# Fitting a nanobody to shikimate kinase

A proline marks the spot where a loop of small residues meets a largely hydrophobic helix in shikimate kinase from Schaalia. That surface was the target for a 122-residue nanobody, altered one mutation at a time. All structures and binding effects described here were computed, and none was measured.

Target sequence: MLTEDSSAVLPQPARSVILIGASATGKTSVGRDLAAQLLVDFLDLDDLVEEALGASMDALVIDDHPELVPTQERLACELLRQERLSADGGAVIALSPSVSIMPTVLGAVREARENGHLVVELYASMSEIARRTGLNAPRAVALGAPRAILARLMEQMRQIHGDVAQVSVDTVGRSTDIISQEVRNSL

Starting nanobody: QVQLVESGGGLVQAGASLRLSCAASGSLSNNIFSTMGWYRQAPGKQRELVAAIFLGGNITNYADSVKGRFTISRDRAKNMVYLQMNSLKPEDTAVYYCNFFLFYDTITLESWGQGTQVTVSS

Backbone model:
Amino acid sequence: MLTEDSSAVLPQPARSVILIGASATGKTSVGRDLAAQLLVDFLDLDDLVEEALGASMDALVIDDHPELVPTQERLACELLRQERLSADGGAVIALSPSVSIMPTVLGAVREARENGHLVVELYASMSEIARRTGLNAPRAVALGAPRAILARLMEQMRQIHGDVAQVSVDTVGRSTDIISQEVRNSL
Amino acid sequence: QVQLVESGGGLVQAGASLRLSCAASGSLSNNIFSTMGWYRQAPGKQRELVAAIFLGGNITNYADSVKGRFTISRDRAKNMVYLQMNSLKPEDTAVYYCNFFLFYDTITLESWGQGTQVTVSS
């Protein structure tokens, strides 16, 4: 008879990576690259919402689709369930910026962190976000107002994300593969 | 599209108060990712921010020249944005425009009202 000592052969729980951060911080590109390196699935919340509602995110937002926010919240919480996060060696999950600050979703992110999953914030300077999103284009620069409002929004989001993230990665001036390696090194 | 109609402008004496209203309509007018605000343009000058409110967090931003005198507020049930203007000065004379701005990830949408004249006499 073999005596099994569970402390000698402990299964290591699968560890997922949850990417949060403001718009245009590279969550999709970094997340896809990281998932390829780890040989796990990449799950982008926006893609799942588009599939569930049968329209592009652009259309859903522009039309103010009444099921957009409830679907975002439901699918985010489903992605963050412990059984999902522990399946198949883990996954890399990218959350939409607006969804990652919802109280119910933040609660699910905190539970995932407590269960050993890695929560990573990707961030960039306001000037880099503005450049990437076209807010510095002449028609988008309404004498400074959009940039000032976005700076305050981003400060609020950074504080919320900083409270739950274990790792925060500055994406300015860095390639996708370098950022992905830094995230991987934190696993 | 969001459509915006301003009201409440007029001619007042320095030191008086005015309240501007902006009625918003359209499918995006209560979108939590949106910012609504007031801009003004005086003759011969560029349009400038006066005050703005981000609906998703009730975050406000004011131009330095109006801080402490002007207050932006939102009535979500009536789909209205207000600018309470106290202690008005002649330099506040301008056409005041309501603005809607939606920023979500890479999506940027913007709408303007037609403007309402505010004239402050000394």

Numbering runs sequentially along each chain, without an antibody numbering scheme. Mutations are always in the nanobody, and each variant was made from, and compared with, the best design so far.

## 1. T35I

Thr35, in CDR1, rested against the target's helical Ile149. Replacing it with isoleucine made no real difference to the calculation. The new side chain also reached the target's Leu150, and nanobody Leu49 met Ile149, but the extra hydrophobic contact did not displace the starting design.

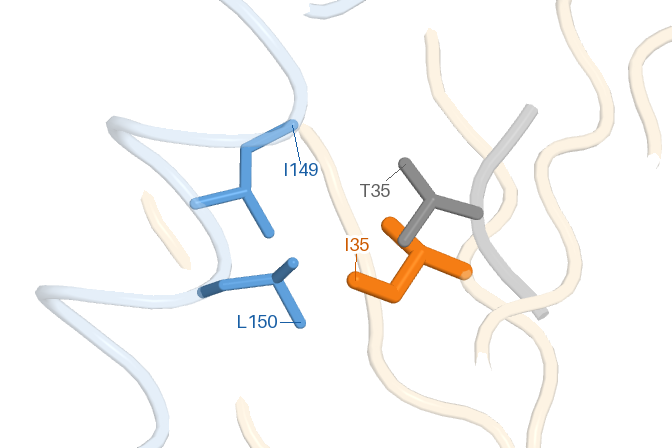
T35I beside Ile149 and Leu150, with the old side chain gray, the new one orange and target residues blue. Only one of the repeated predictions is pictured each time, with dashes for its possible hydrogen bonds; some don't hold up in repeat predictions, and the text doesn't count them.

## 2. F101M

In CDR3, Phe101 lay against that proline, the target's Pro146. Methionine came out about even and was not kept. It touched the target's Leu143 as well as Pro146, and in a shifted pose CDR1 gained contacts while nanobody Tyr39 and Phe103 lost some. These changes may have canceled.

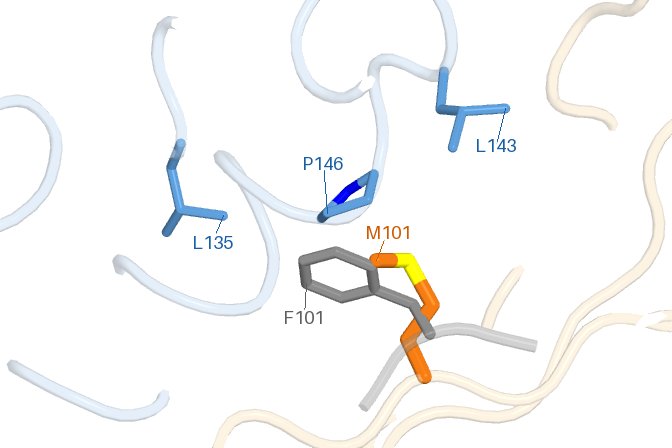
F101M with target Leu135, Leu143 and Pro146.

## 3. F101N

Next, the ring touching the target's Pro146 gave way to a small, polar asparagine. The calculation was again indifferent. Asn101 had no consistent partner, but the pose moved and nanobody Ser27 formed hydrogen bonds to the target's Asp64, possibly compensating.

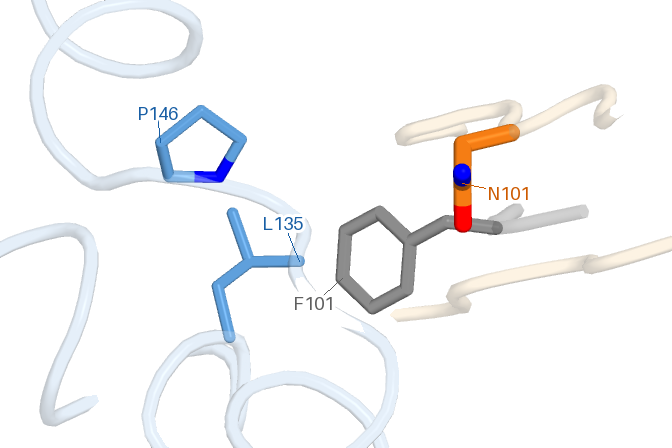
F101N with target Leu135 and Pro146.

## 4. S27D

Ser27 of CDR1 only grazed the target's loop residue Asp64. Aspartate left the prediction essentially unchanged, so serine stayed. In a shifted pose, Asp27 merely brushed the target's Asp63 and Asp64, perhaps too lightly for the like charges to matter.

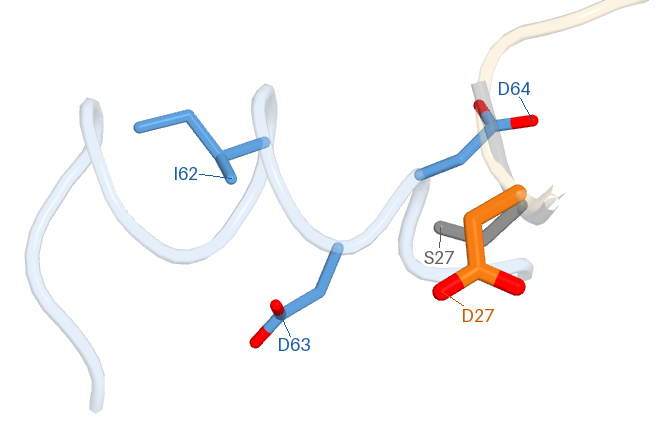
S27D near target Ile62, Asp63 and Asp64.

## 5. I59V

Ile59, in CDR2, leaned on the target's helical Gln156. Shortening it to valine was neither favored nor disfavored, and the mutation was set aside. Valine held the same contact, suggesting that the extra carbon contributed little.

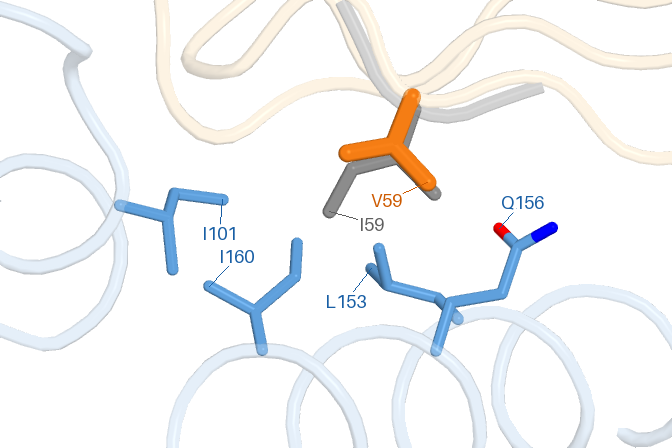
I59V near target Leu153 and Gln156, with the old binder laid onto the new pose.

## 6. Y104I

Tyr104 of CDR3 covered Met57 and Val61 on a target helix. With isoleucine in its place, the design fared about the same, and tyrosine was retained. The pose shifted, leaving Ile104 only glancing contact with the target's Ser23 and Ser98. The contacts do not explain why that loss was tolerated.

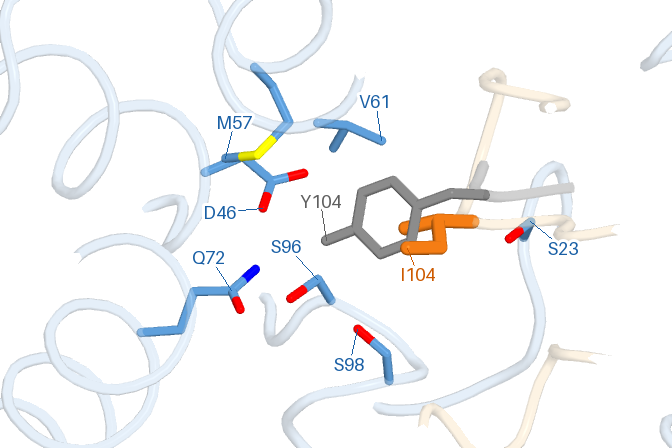
Y104I among target Ser23, Met57, Val61 and Ser98.

## 7. E110P

Glu110, late in CDR3, made only faint contact with the target's Arg139. The calculation favored proline here, and this became the best design so far. Pro110 had no steady partner, and the shifted pose lost contacts from nanobody Tyr39 to target Ala145 and from Phe103 to target Leu135. Proline restricts the backbone, so the benefit may have come from shaping CDR3.

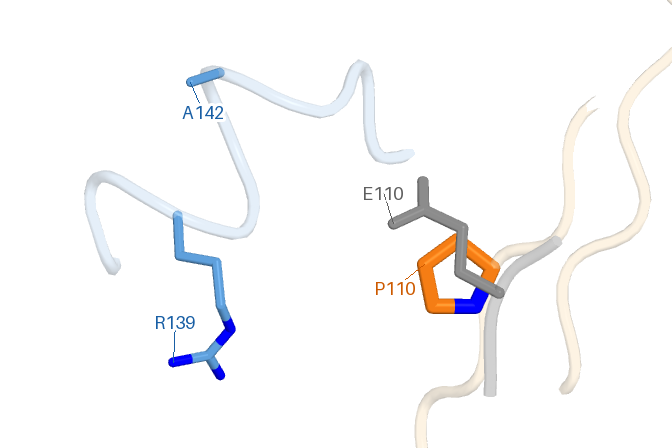
E110P near target Arg139 and Ala142.

## 8. D105E

In the design carrying Pro110, Asp105 of CDR3 made a backbone hydrogen bond to the target's Ser23 and sat near the like-charged Asp46. Lengthening it to glutamate was disfavored by the calculation. No reliable binding arrangement emerged. The longer side chain may have fitted poorly while preserving the repulsion.

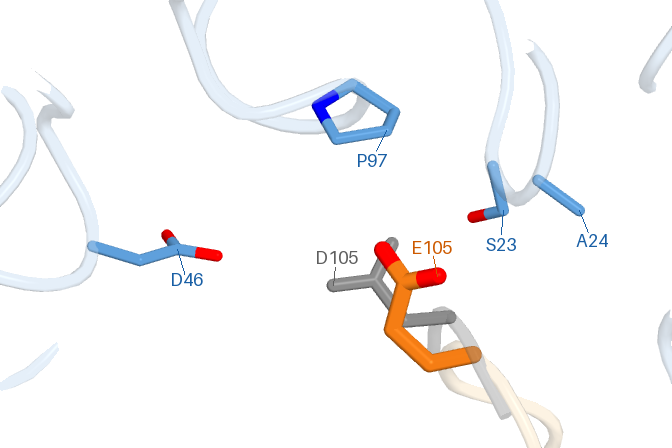
D105E with target Ser23, Ala24, Asp46 and Pro97.

## 9. F101Y

Phe101 now lay across the target's Ala145 and Pro146, and tyrosine added a hydroxyl to its ring. This variant was strongly disfavored, and the model could not place it with confidence. A hydroxyl at the tip of a rigid ring might have lacked room or a partner, though the cause remains uncertain.

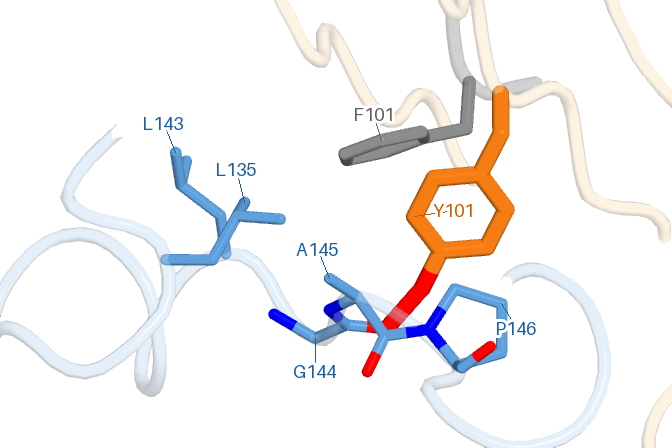
F101Y beside target Leu135 and the loop from Leu143 to Pro146.

## 10. D105L

Leucine removed the charge from Asp105, whose backbone bonded to the target's Ser23 close to Asp46. The calculation disfavored it and found no dependable pose. Since both keeping and removing the charge had fared worse, aspartate's short, polar shape may have mattered more than the nearby repulsion.

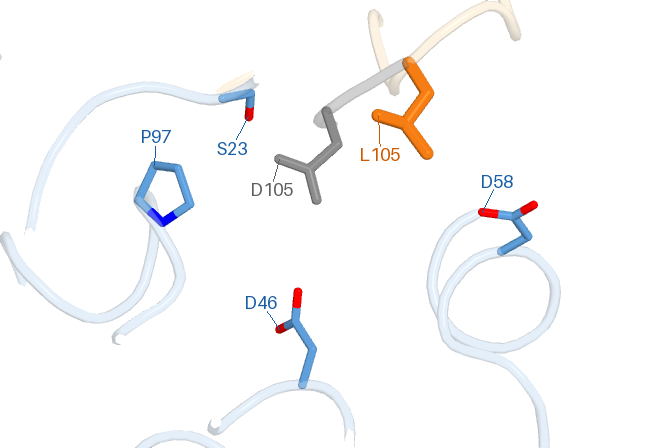
D105L with target Ser23, Asp46, Asp58 and Pro97.

## 11. S27G

By this stage Ser27 hydrogen-bonded to the backbone of the target's Asp63 and touched Asp64. Glycine, which removes the side chain, was disfavored. The complex could not be modelled confidently, but losing the hydroxyl and loosening CDR1 are both plausible causes.

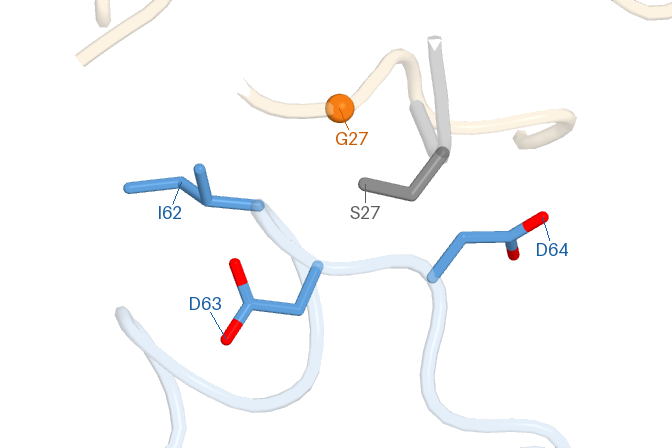
S27G near target Ile62, Asp63 and Asp64.

## 12. I32V

Ile32 of CDR1, which had no lasting target contact, was trimmed to valine. The calculation preferred the original. Yet Val32 touched the target's Ile101, and nanobody Ser27 and Leu28 gained contacts with target Asp64 and Val61, respectively. Those gains leave the decline unexplained.

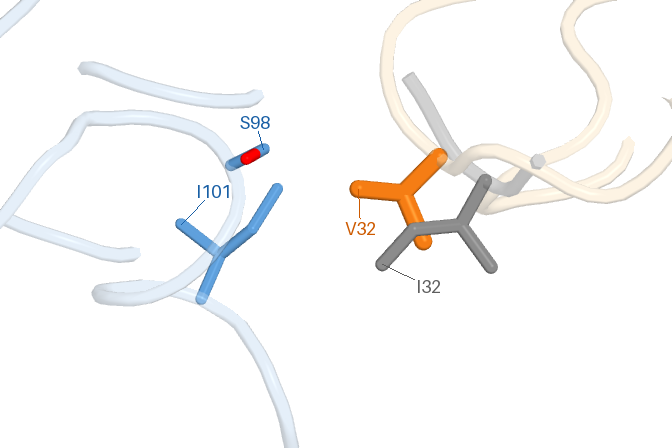
I32V near target Ser98 and Ile101, with the old binder laid onto the new pose.

## 13. S27I

A branched, hydrophobic isoleucine replaced Ser27, the partner of the target's Asp63 backbone and Asp64. It was disfavored by the calculation, with no convincing placement on the target. Together with the glycine result and the earlier tolerance of aspartate, this suggests that a small polar side chain suits the position.

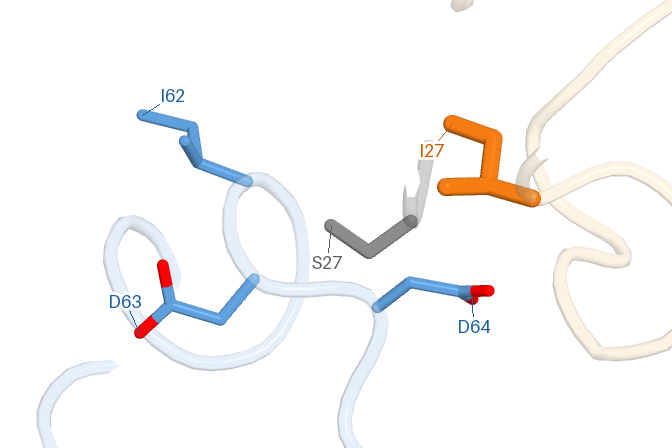
S27I near target Ile62, Asp63 and Asp64.

## 14. F54S

Phe54, in CDR2, pressed against the target's helical Leu153. The much smaller serine was favored, and joined Pro110 in the best design so far. Ser54 still touched Leu153, while nanobody Ser27, Leu28 and Asn30 gained hydrogen bonds to the target's Asp64. Removing bulk may have let the nanobody settle more comfortably.

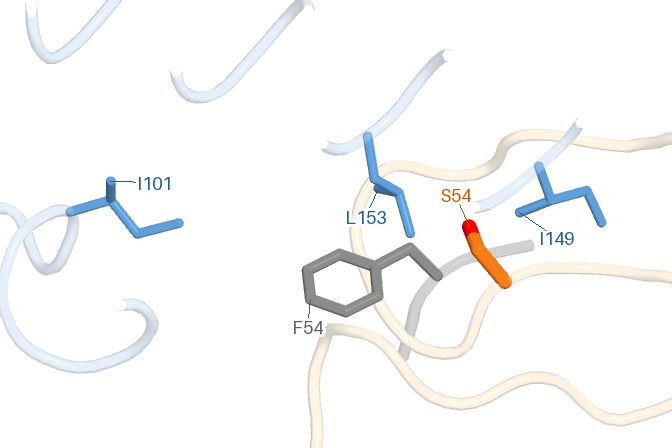
F54S with target Ile101, Ile149 and Leu153.

## 15. F101W

With Ser54 in place, Phe101 contacted the target's Leu135, Ala145 and Pro146. Enlarging it to tryptophan had no clear effect on the prediction, so phenylalanine remained. The bigger ring traded Leu135 for the target's Leu143, and nanobody Asn30 lost its hydrogen bond to target Asp64.

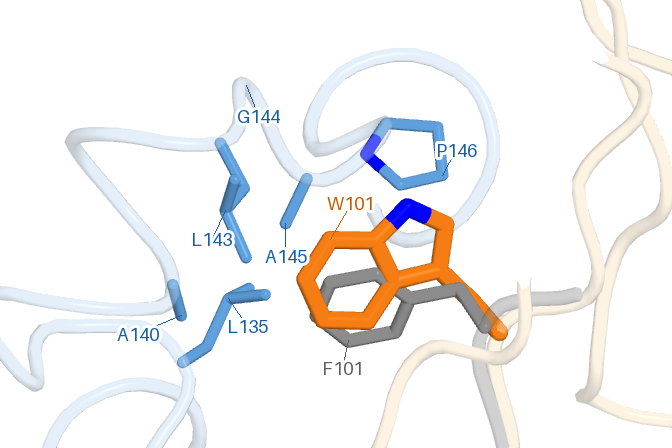
F101W with target Leu135, Leu143, Ala145 and Pro146.

## 16. G57F

Gly57 of CDR2 had no regular contact with the target. Installing phenylalanine was favored by the calculation, giving a new best design so far. The ring nestled against the target's Ile101, Leu153, Gln156 and Ile160, and nanobody Asn99 gained a hydrogen bond to the backbone of target Leu143. Covering this mostly hydrophobic helical patch probably outweighed the contacts lost by nanobody Asn30 and Thr35.

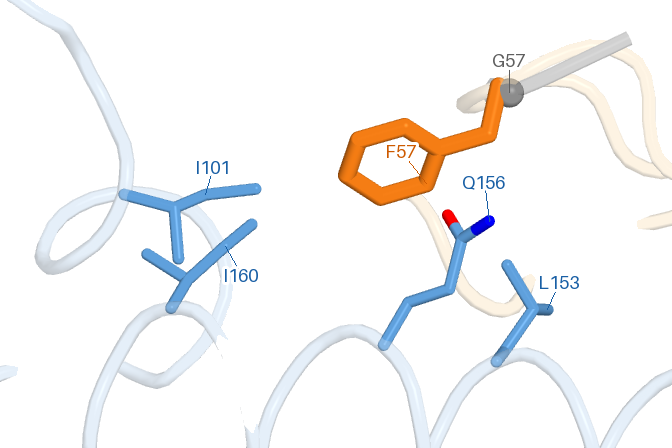
G57F among target Ile101, Leu153, Gln156 and Ile160.

## 17. S54I

Ser54, now sharing the target's Leu153 with Phe57, was changed to isoleucine. The calculation disfavored this by a wide margin. Ile54 added contact with the target's Ile149, but nanobody Thr35 lost target Pro146, and framework Tyr39 lost its hydrogen bond and packing with target Gly144. As with the original phenylalanine, bulk here may have hindered the fit elsewhere.

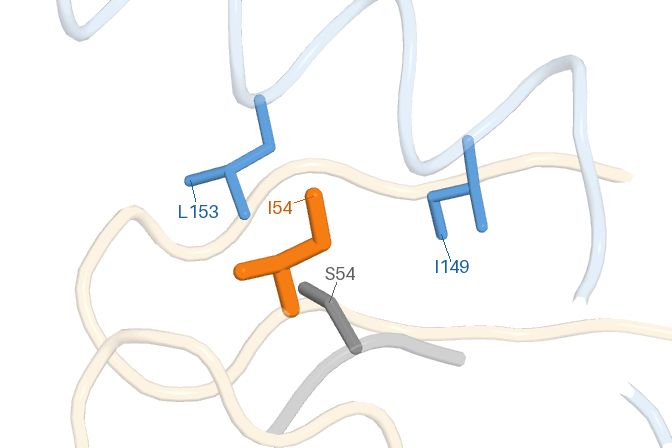
S54I against target Ile149 and Leu153.

## 18. F101W

Tryptophan was tried again in the design carrying Phe57, where Phe101 touched the target's Leu135, Leu143, Gly144 and Ala145. This time it was disfavored. Trp101 reached the target's Pro146 but left Leu135 and Gly144, and nanobody Asn99 lost its bond to the backbone of target Leu143. A ring tolerated earlier had apparently become too large for the rearranged interface.

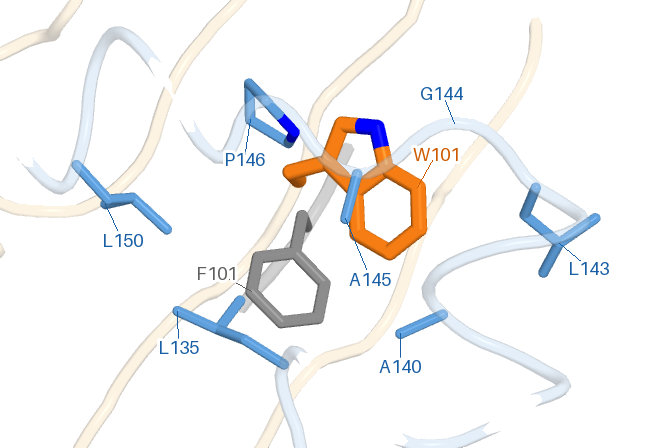
F101W with target Leu135 and the loop from Leu143 to Pro146.

## What this target wants

The best design overall carried E110P, F54S and G57F. The calculation favored it by far over the start, although its predicted interface was only moderately confident.

Final nanobody: QVQLVESGGGLVQAGASLRLSCAASGSLSNNIFSTMGWYRQAPGKQRELVAAISLGFNITNYADSVKGRFTISRDRAKNMVYLQMNSLKPEDTAVYYCNFFLFYDTITLPSWGQGTQVTVSS

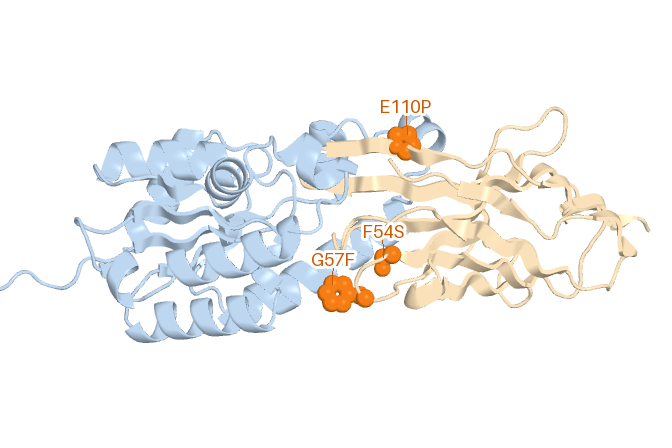
The final complex, with the target pale blue, the nanobody pale orange and side chains that differ from the start as orange spheres.

The predictions favor hydrophobic coverage around the target's Leu153, placed with care: an aromatic ring at nanobody position 57 and a small residue at 54. Nanobody Phe33 and Ile59 also covered that helix, while Leu102, Tyr104 and Ile107 lay against the one bearing target Val61. Most of these supporting residues were never varied, and the mutations at 59 and 104 were neutral.

At the target's loop from Ala142 to Pro146, the model paired nanobody Phe101 with backbone-directed hydrogen bonds from Tyr39, Asn99 and Trp112. Phenylalanine was never bettered at 101, though methionine and asparagine matched it early on. Proline was preferred to glutamate at 110 and ended up against the target's Leu143.

The polar contacts were best served by serine at 27, facing target Asp64, and aspartate at 105, beside target Ser23 and Ala24. The predictions argue against glycine or isoleucine at 27, valine at 32, glutamate or leucine at 105, bulk at 54 and tyrosine at 101, as well as tryptophan at 101 once Phe57 is present.